The target was a peroxidase from Acidimicrobiia, or possibly one domain of it.

Target sequence: MSADPDQRRRLEMVERYTHELVANRGAVDDELTLEMQQIFTKAEFSDLLFTICYHIGMQYVGRAMHWDDACPVPWLREAVEAAG

Starting minibinder: MSLREVAEEFAEIFAETFRELKLLKLRRVSVEEDDEKGEVRIIFEFEEPDGETARYHELVIRELDPDDRFFELITKREGGKDILILKYKMRYRA

Here is the predicted structure of the unmutated complex.
């Protein structure tokens, strides 16, 4: 996989930060956020935050709309049946 | 509103945001309908991603969507350029 120790650490931090951001609903420890800002440039961290938020949000939307199992929610099923 | 129309609206909204990224250059956004699988897909194509940046995206998706229920990430080489493709899947049939 990765041979570069610095790249490995950056990739491990991406995984850790992503997990913490989700698990704590955005209440990430300030010390972890500071570490990310020391490891990544401003542009890298900004793009990463946006990428994480996009995937979190669309995962939530997809789950809510049942786009991952095609099993309609009760209100959606009821609306479809009423339409005919 | 059809699922395709929903996907078109999401694609338009997120394309505006993805164009502001510093490390990825959005070159194309499209919506794909696959009636055989019963799904609609939003596809973002980025030109010449930094290899490390592509790895970051792979890790984020792996953490959030390990079973590929919503997202797909594809890297390929096309016309001498590296391309990163992000797909979002909206299934409407099992």
């Amino acid at each position: 996989m990765s041979a570069d120790p610095d790249q490995r650490r950056r990739l491990e931090m991406v995984e850790r930060y992503t997990h913490e951001l989700v698990a704590n609903r955005g209440a990430v420890d300030d010390e972890l956020t500071l570490e990310m800002q020391q490891i990544f440039t401003k542009a890298e961290f900004s793009d990463l935050l946006f990428t994480i938020c996009y995937h979190i949000g669309m995962q939530y939307v997809g789950r809510a709309m049942h786009w991952d199992d095609a099993c309609p929610v009760p209100w959606l099923r009821e609306a479809v049946e009423a339409a005919g | 509103m059809s699922l395709r129309e929903v996907a078109e609206e999401f694609a338009e909204i997120f394309a505006e945001t993805f164009r502001e990224l510093k490390l990825l250059k959005l070159r194309r956004v499209s919506v794909e309908e696959d009636d055989e699988k019963g799904e609609v897909r939003i596809i973002f194509e980025f030109e010449e991603p930094d290899g490390e940046t592509a790895r970051y995206h792979e890790l984020v998706i792996r953490e959030l969507d390990p079973d590929d229920r919503f997202f797909e990430l594809i890297t390929k080489r096309e016309g001498g350029k590296d391309i990163l493709i992000l797909k979002y899947k909206m299934r409407y049939r099992a």

All structures and outcomes here are computational predictions of the interface, not measurements.

## Variant 1

With Glu52Asp, Tyr56Asp and Arg91Glu, the binder was predicted to bind far less avidly, and no reliable complex emerged. In the baseline, the starting design, Glu52 formed a salt bridge with the target's Arg10, while Tyr56 hydrogen-bonded to that arginine and covered Leu11, Val14 and Phe40. Aspartate may have been too short at 52 and too polar at 56.

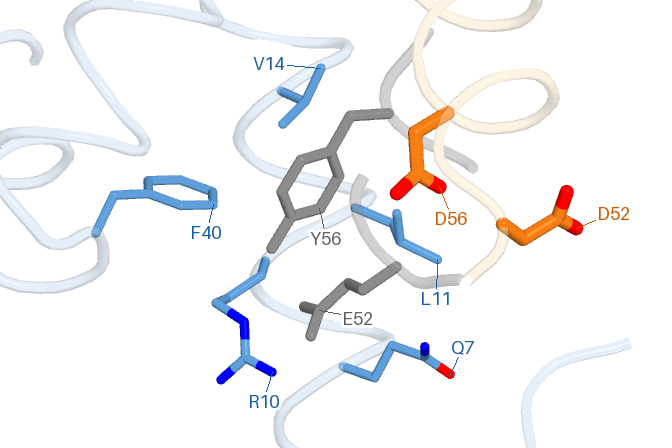
Tyr56Asp and Glu52Asp overlaid on the earlier pose near Arg10, Leu11 and Phe40, with old side chains gray, new ones orange and target residues blue. The close-ups each come from a single predicted structure, whose polar contacts are dashed; the discussion ignores those that don't recur across predictions.

## Variant 2

Against the baseline, the Phe10Asn, Phe14Leu and Phe71Val variant was predicted to be much the weaker binder. All three phenylalanines had touched the target's Met58, with Phe10 also reaching Trp67. The variant could not be placed with confidence, perhaps because shrinking the rings together stripped away too much nonpolar surface.

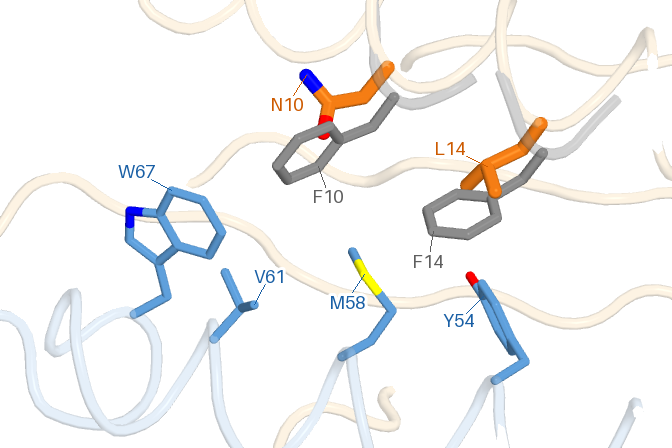
Phe14Leu and Phe10Asn overlaid on the earlier pose, beside the target's Tyr54, Met58 and Trp67.

## Variant 3

Predicted engagement by the Glu52Ala, Leu64Ala and Arg91His variant waned sharply, leaving no dependable pose. Alanine could neither pair with the target's Arg10 nor fill Leu64's place among the target's Thr18, His55 and Ile56. Arg91 had bonded to the target's Trp67 through its backbone, so its replacement was harder to judge.

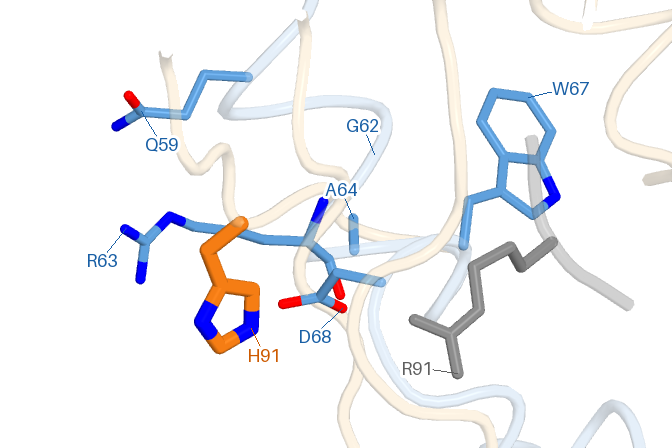
Arg91His overlaid on the earlier pose, near the target's Trp67 and Asp68.

## Variant 4

Together, Leu23Tyr, Arg55His and Arg62His hindered binding in the model. Tyr23 kept the leucine's contacts with the target's Glu44 and Asp47, His55 still met the target's Leu11, and position 62 stayed out of contact. Elsewhere the binder's first helix traded contacts, with Leu3 leaving the target's Trp67, but nothing clearly explained the decline.

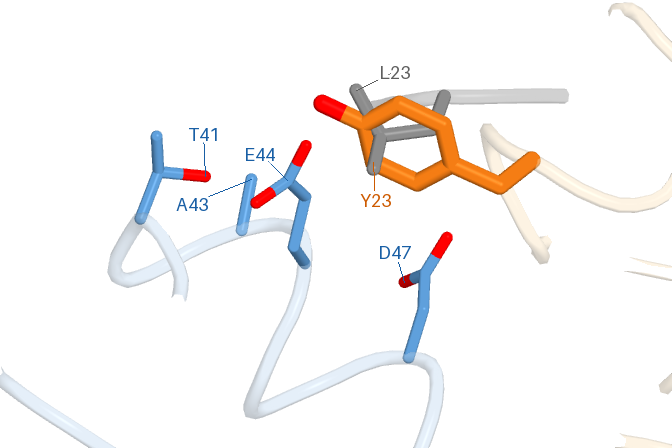
Leu23Tyr beside the target's Glu44 and Asp47.

## Variant 5

With Phe14Glu, Val60Ile and Glu63Val, the binder was expected to bind more avidly, and this became the baseline. Glu14 stayed against the target's Tyr54 and Met58 and added a hydrogen bond to the tyrosine. The longer Ile60 lay against the target's Val14, Thr51 and Ile52.

Val63 gave up a hydrogen bond to the target's His19 but still touched it and Thr18, and it removed a negative charge from beside the target's Glu15. Any of these changes could have outweighed the contacts lost with the target's Phe50.

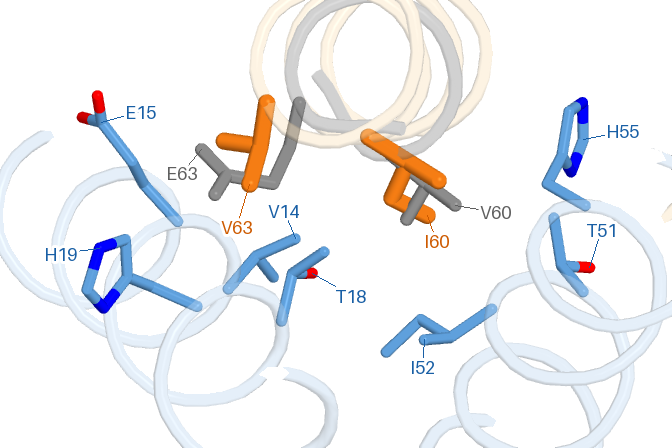
Val60Ile and Glu63Val among the target's Val14, Glu15, Thr18, His19 and Ile52.

## Variant 6

The Phe18Tyr, Leu21Ala and Asp65Tyr variant was predicted to be far weaker than the new baseline, with no trustworthy pose. Phe18 had rested on the target's Tyr54 and Leu21 on its Asp47, while Asp65 only grazed its Gln59. An ill-fitting hydroxyl at 18, lost packing at 21 or added bulk at 65 were all plausible causes.

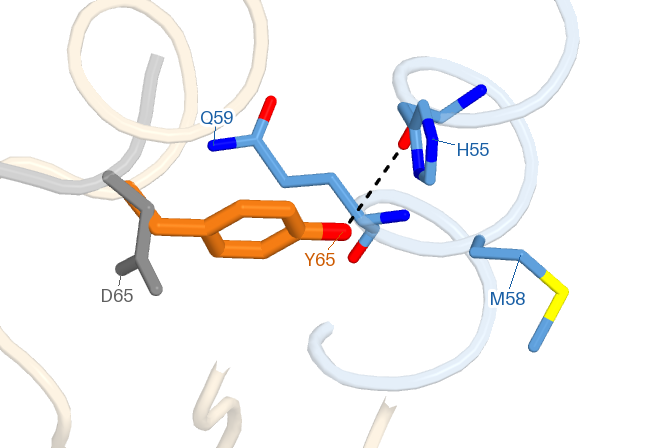
Asp65Tyr near the target's His55, Met58 and Gln59.

## Variant 7

Modelled engagement by the Leu21Arg, Glu52Asn and Arg93Leu variant fell steeply, and its placement was uncertain. Arginine at 21 might have paired with the target's Asp47, but neutral asparagine at 52 could not keep the salt bridge to the target's Arg10. Arg93 had been only marginally involved.

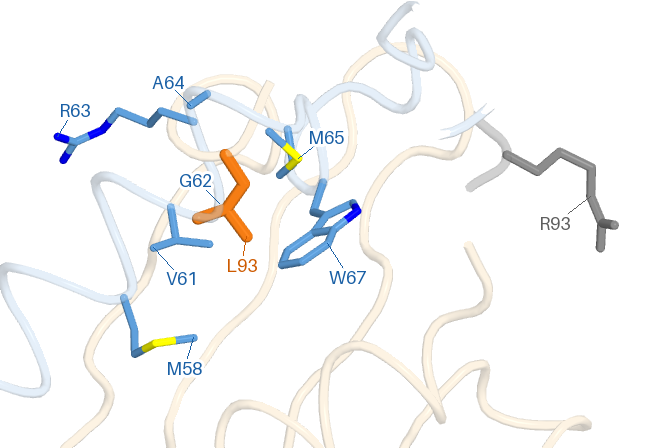
Arg93Leu overlaid on the earlier pose, near the target's Val61, Met65 and Trp67.

## Variant 8

Met1Ile, Tyr56His and Phe71Leu severely hindered predicted binding, yielding no credible complex. Met1 had hardly touched the target. Tyr56, however, had covered the target's Leu11, Val14, Phe40 and Leu48, where histidine may have been too polar. Leucine might also have fallen short of Phe71's spread across the target's Tyr54, His55, Met58 and Gln59.

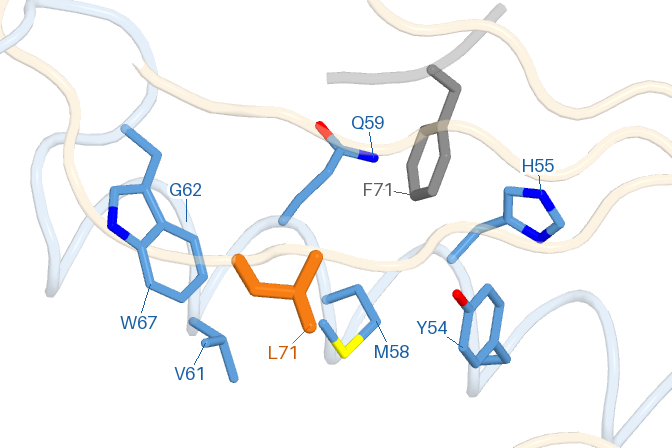
Phe71Leu overlaid on the earlier pose, by the target's Tyr54, His55, Met58 and Gln59.

## Variant 9

With Thr17Leu, Phe18Leu and Ile61Ala, the binder was predicted to bind more avidly, and all three were carried forward. Leu17 reached the target's Phe50, which Thr17 had no longer held, and the binder's Leu21 regained that ring too. Leu18 kept the contact with the target's Tyr54, while Ala61 largely withdrew from its His55. Covering Phe50 with aliphatic side chains seemed the likeliest benefit, although no replacement was tested alone.

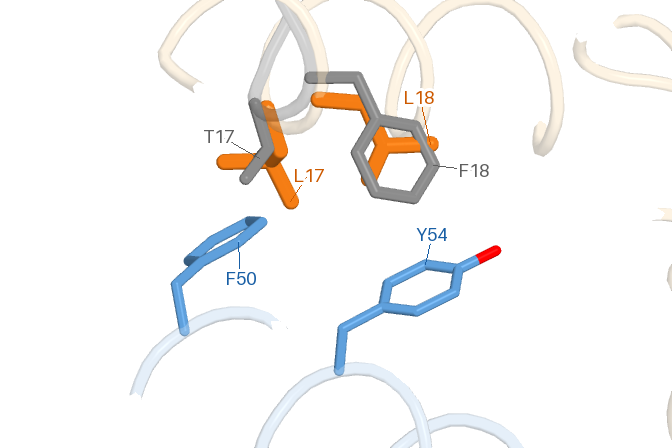
Phe18Leu and Thr17Leu against the target's Phe50 and Tyr54.

## Variant 10

The Tyr56Leu, His57Phe and Leu64Ile variant was computed to be the stronger binder and became the baseline. Leu56 gave up the tyrosine's hydrogen bond to the target's Arg10 and its contact with Phe40, but held Leu11, Val14 and Leu48. Nonpolar character therefore seemed to matter more here than the hydroxyl.

Phe57 offered the target's Thr51 a less polar ring. Ile64 kept the leucine's partners and added the target's Ile52, suggesting that its branched shape fitted well.

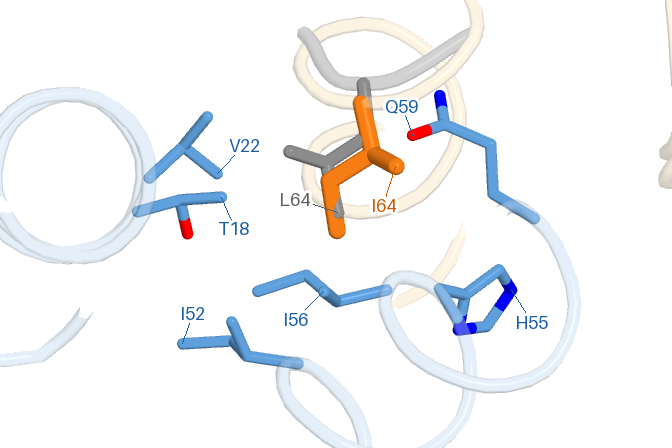
Leu64Ile among the target's Thr18, Ile52, His55, Ile56 and Gln59.

## Variant 11

Predicted engagement by the Leu17Trp, Val63Asn and Arg91Ile variant dropped greatly. Despite its size, Trp17 only brushed the target's Phe50, and Asn63 lost the target's His19. Ile91 kept the backbone hydrogen bond to the target's Trp67 and added packing there and at Asp68 and Ala70, apparently without making up for the losses.

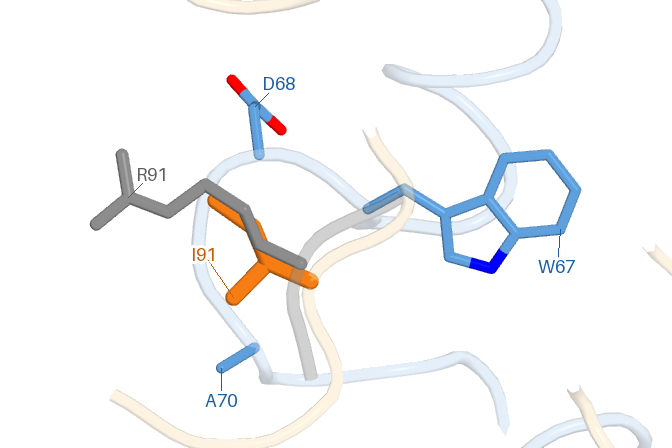
Arg91Ile beside the target's Trp67, Asp68 and Ala70.

## Variant 12

In the model, Met1Tyr, Glu14Arg and Val63Thr hindered binding heavily. Arg14 still lay on the target's Tyr54 and Met58, though the hydrogen bond to Tyr54 now involved backbone. Thr63 kept valine's partners, and Tyr1 made no lasting contact. The binder's Leu3 and Val6 both left the target's Trp67, hinting that the first helix sat less well.

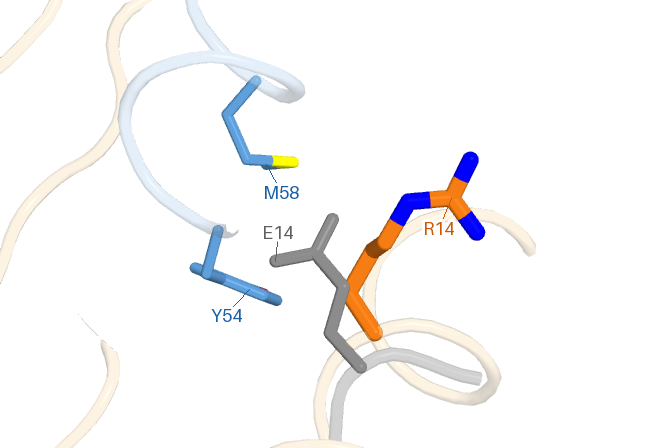
Glu14Arg against the target's Tyr54 and Met58.

## Variant 13

With Leu18Asn, Arg55His and Ala94Val, the binder was expected to bind much less avidly, and it found no convincing pose. Asparagine was probably a poor substitute for leucine against the target's Tyr54 ring, and histidine may have been too short to keep Arg55's hydrogen bond to the target's Gln7. Ala94 had been peripheral.

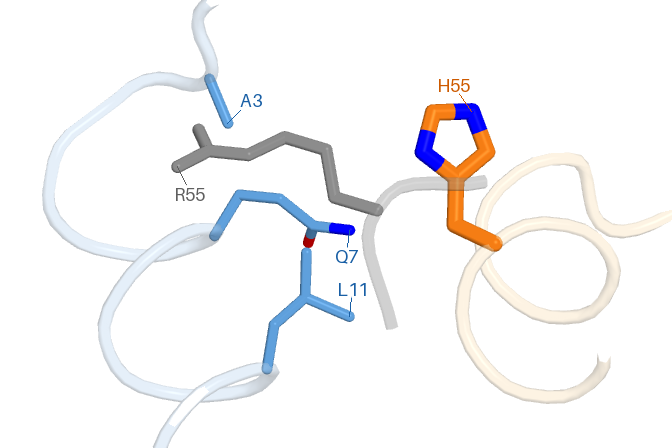
Arg55His near the target's Gln7 and Leu11.

## Variant 14

The Phe10Tyr, Glu14Met and Ile64Val variant was predicted to be a weaker binder than the baseline. Each replacement gave something up: Tyr10 lost the target's Met58, Met14 could not keep the hydrogen bond to its Tyr54, and the shorter Val64 no longer reached its Thr18 or Ile52. Their separate costs could not be told apart.

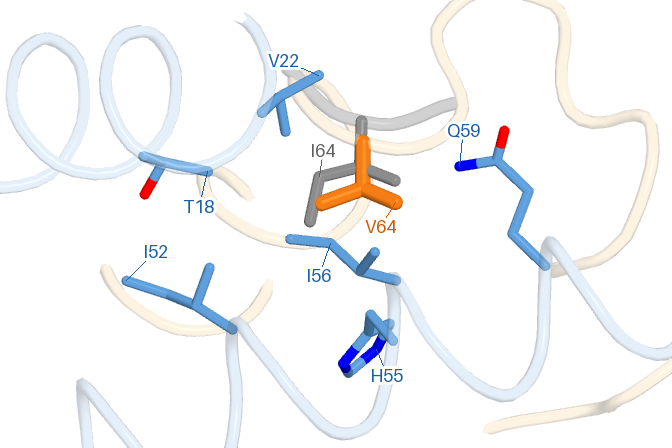
Ile64Val among the target's Thr18, Ile52, His55 and Ile56.

## Variant 15

Computed engagement by the Glu14Asp, Leu59His and Ile60Asn variant weakened drastically, with no well-defined complex. Leu59 had lain against the target's Leu11 and Glu15, and Ile60 against its Val14, Thr51 and Ile52. Burying polar groups on this largely nonpolar surface was probably costly, and Asp14 may have fallen short of the target's Tyr54.

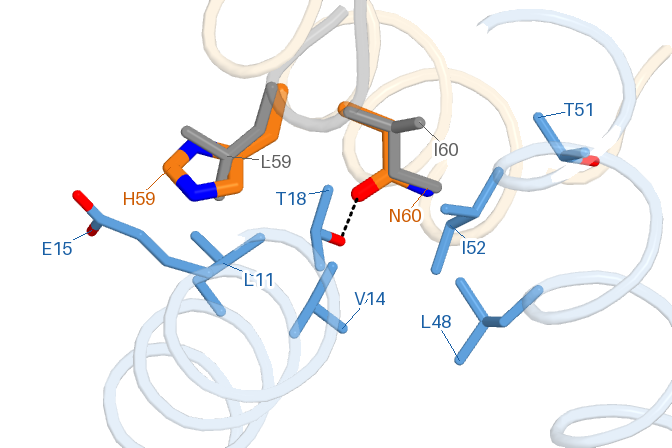
Ile60Asn and Leu59His by the target's Leu11, Val14, Glu15 and Ile52.

## Variant 16

Leu56Arg, Phe70Leu and Tyr92Arg were predicted to hinder binding badly, and the pose was unresolved. Arginine at 56 would have brought charge onto the target's Leu11, Val14 and Leu48, close to its Arg10. Phe70 had spanned the target's Gln59, Gly62, Arg63 and Asp68, a surface that may suit a flat ring, while Tyr92 had touched its Gly84.

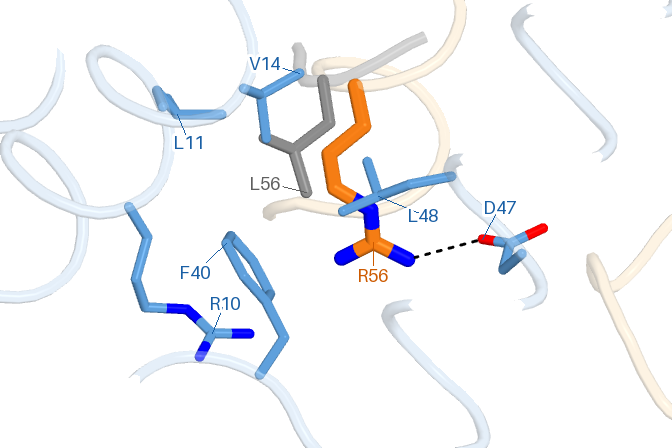
Leu56Arg near the target's Arg10, Leu11, Val14 and Leu48.

## Variant 17

With Val6Asp, Leu21Lys and Ile64Tyr, the binder was predicted to bind far less avidly and could not be reliably positioned. Charged residues replaced nonpolar ones that had touched the target's Trp67 and Phe50. Tyrosine was also probably too large for the space Ile64 had filled among the target's Thr18, Ile52, His55 and Ile56.

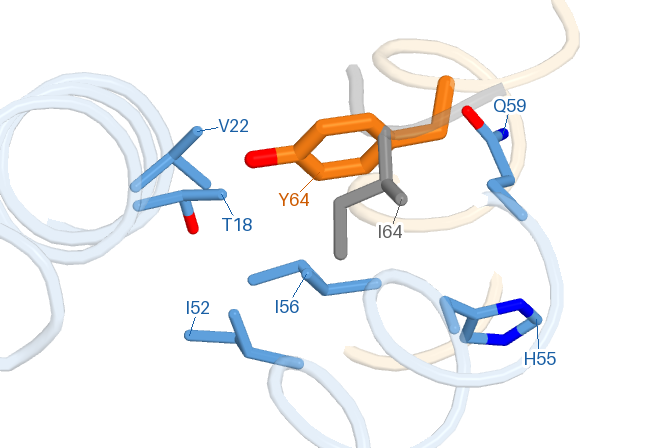
Ile64Tyr amid the target's Thr18, Ile52, His55 and Ile56.

## Variant 18

The Leu59Phe, Ile60Leu and Leu73Ala variant was computed to be far weaker than the baseline, with no secure pose, although every replacement was nonpolar. Phe59 may have crowded the target's Leu11, or Leu60 may have fitted its Val14 and Ile52 less well than a β-branched residue. Leu73 had only skimmed the target's His55, but could have supported the binder's fold.

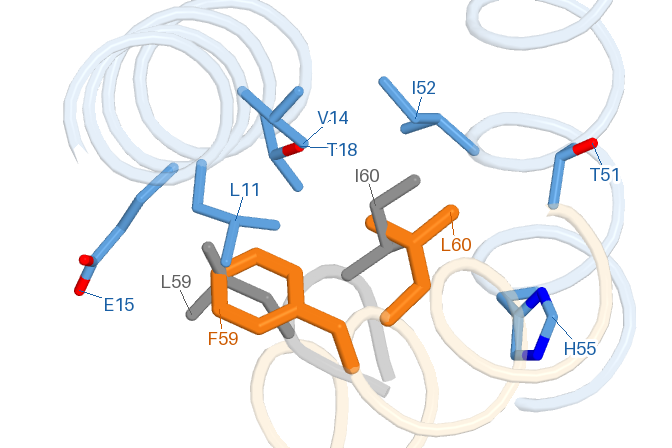
Ile60Leu and Leu59Phe by the target's Leu11, Val14, Thr51 and Ile52.

## What the target wants

The best design was variant 10, predicted to bind far better than the start and with a confidently modelled interface. It carried Phe14Glu, Thr17Leu, Phe18Leu, Tyr56Leu, His57Phe, Val60Ile, Ile61Ala, Glu63Val and Leu64Ile.

Final sequence: MSLREVAEEFAEIEAELLRELKLLKLRRVSVEEDDEKGEVRIIFEFEEPDGETARLFELIARVIDPDDRFFELITKREGGKDILILKYKMRYRA

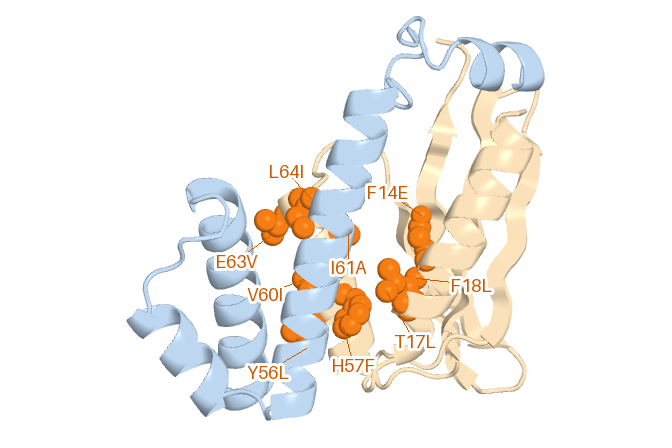
The final complex, with the target pale blue, the binder pale orange and side chains that differ from the start as orange spheres.

Because replacements always came in groups, the preferences at single positions are inferences. The predictions favored closely fitted aliphatic residues along the binder's second helix: leucine at 56 and 59, isoleucine at 60 and 64, and valine at 63. These covered the target's Leu11, Val14, Thr18, Leu48 and Ile52, with the binder's Phe57 alongside on Thr51.

They also favored binder leucines at 17, 18 and 21 over the target's Phe50 and Tyr54, and aromatic rings at 10, 70, 71 and 88 along the target surface from Met58 to Asp68. The polar links worth keeping ran from the binder's Glu14, Glu52, Arg55 and Arg69 to the target's Tyr54, Arg10, Gln7 and Asp68, respectively. Backbone hydrogen bonds from binder positions 22 and 23 to the target's Asp47, and from 91 to its Trp67, persisted as well.

The predictions argued against charged or strongly polar residues at binder positions 21, 56, 59 and 60, an acid at 63 beside the target's Glu15, and shortening Glu52 or the aromatic anchors. Extra bulk was no substitute for fit: variants with large rings at 17, 59 or 64 all fared poorly in the model.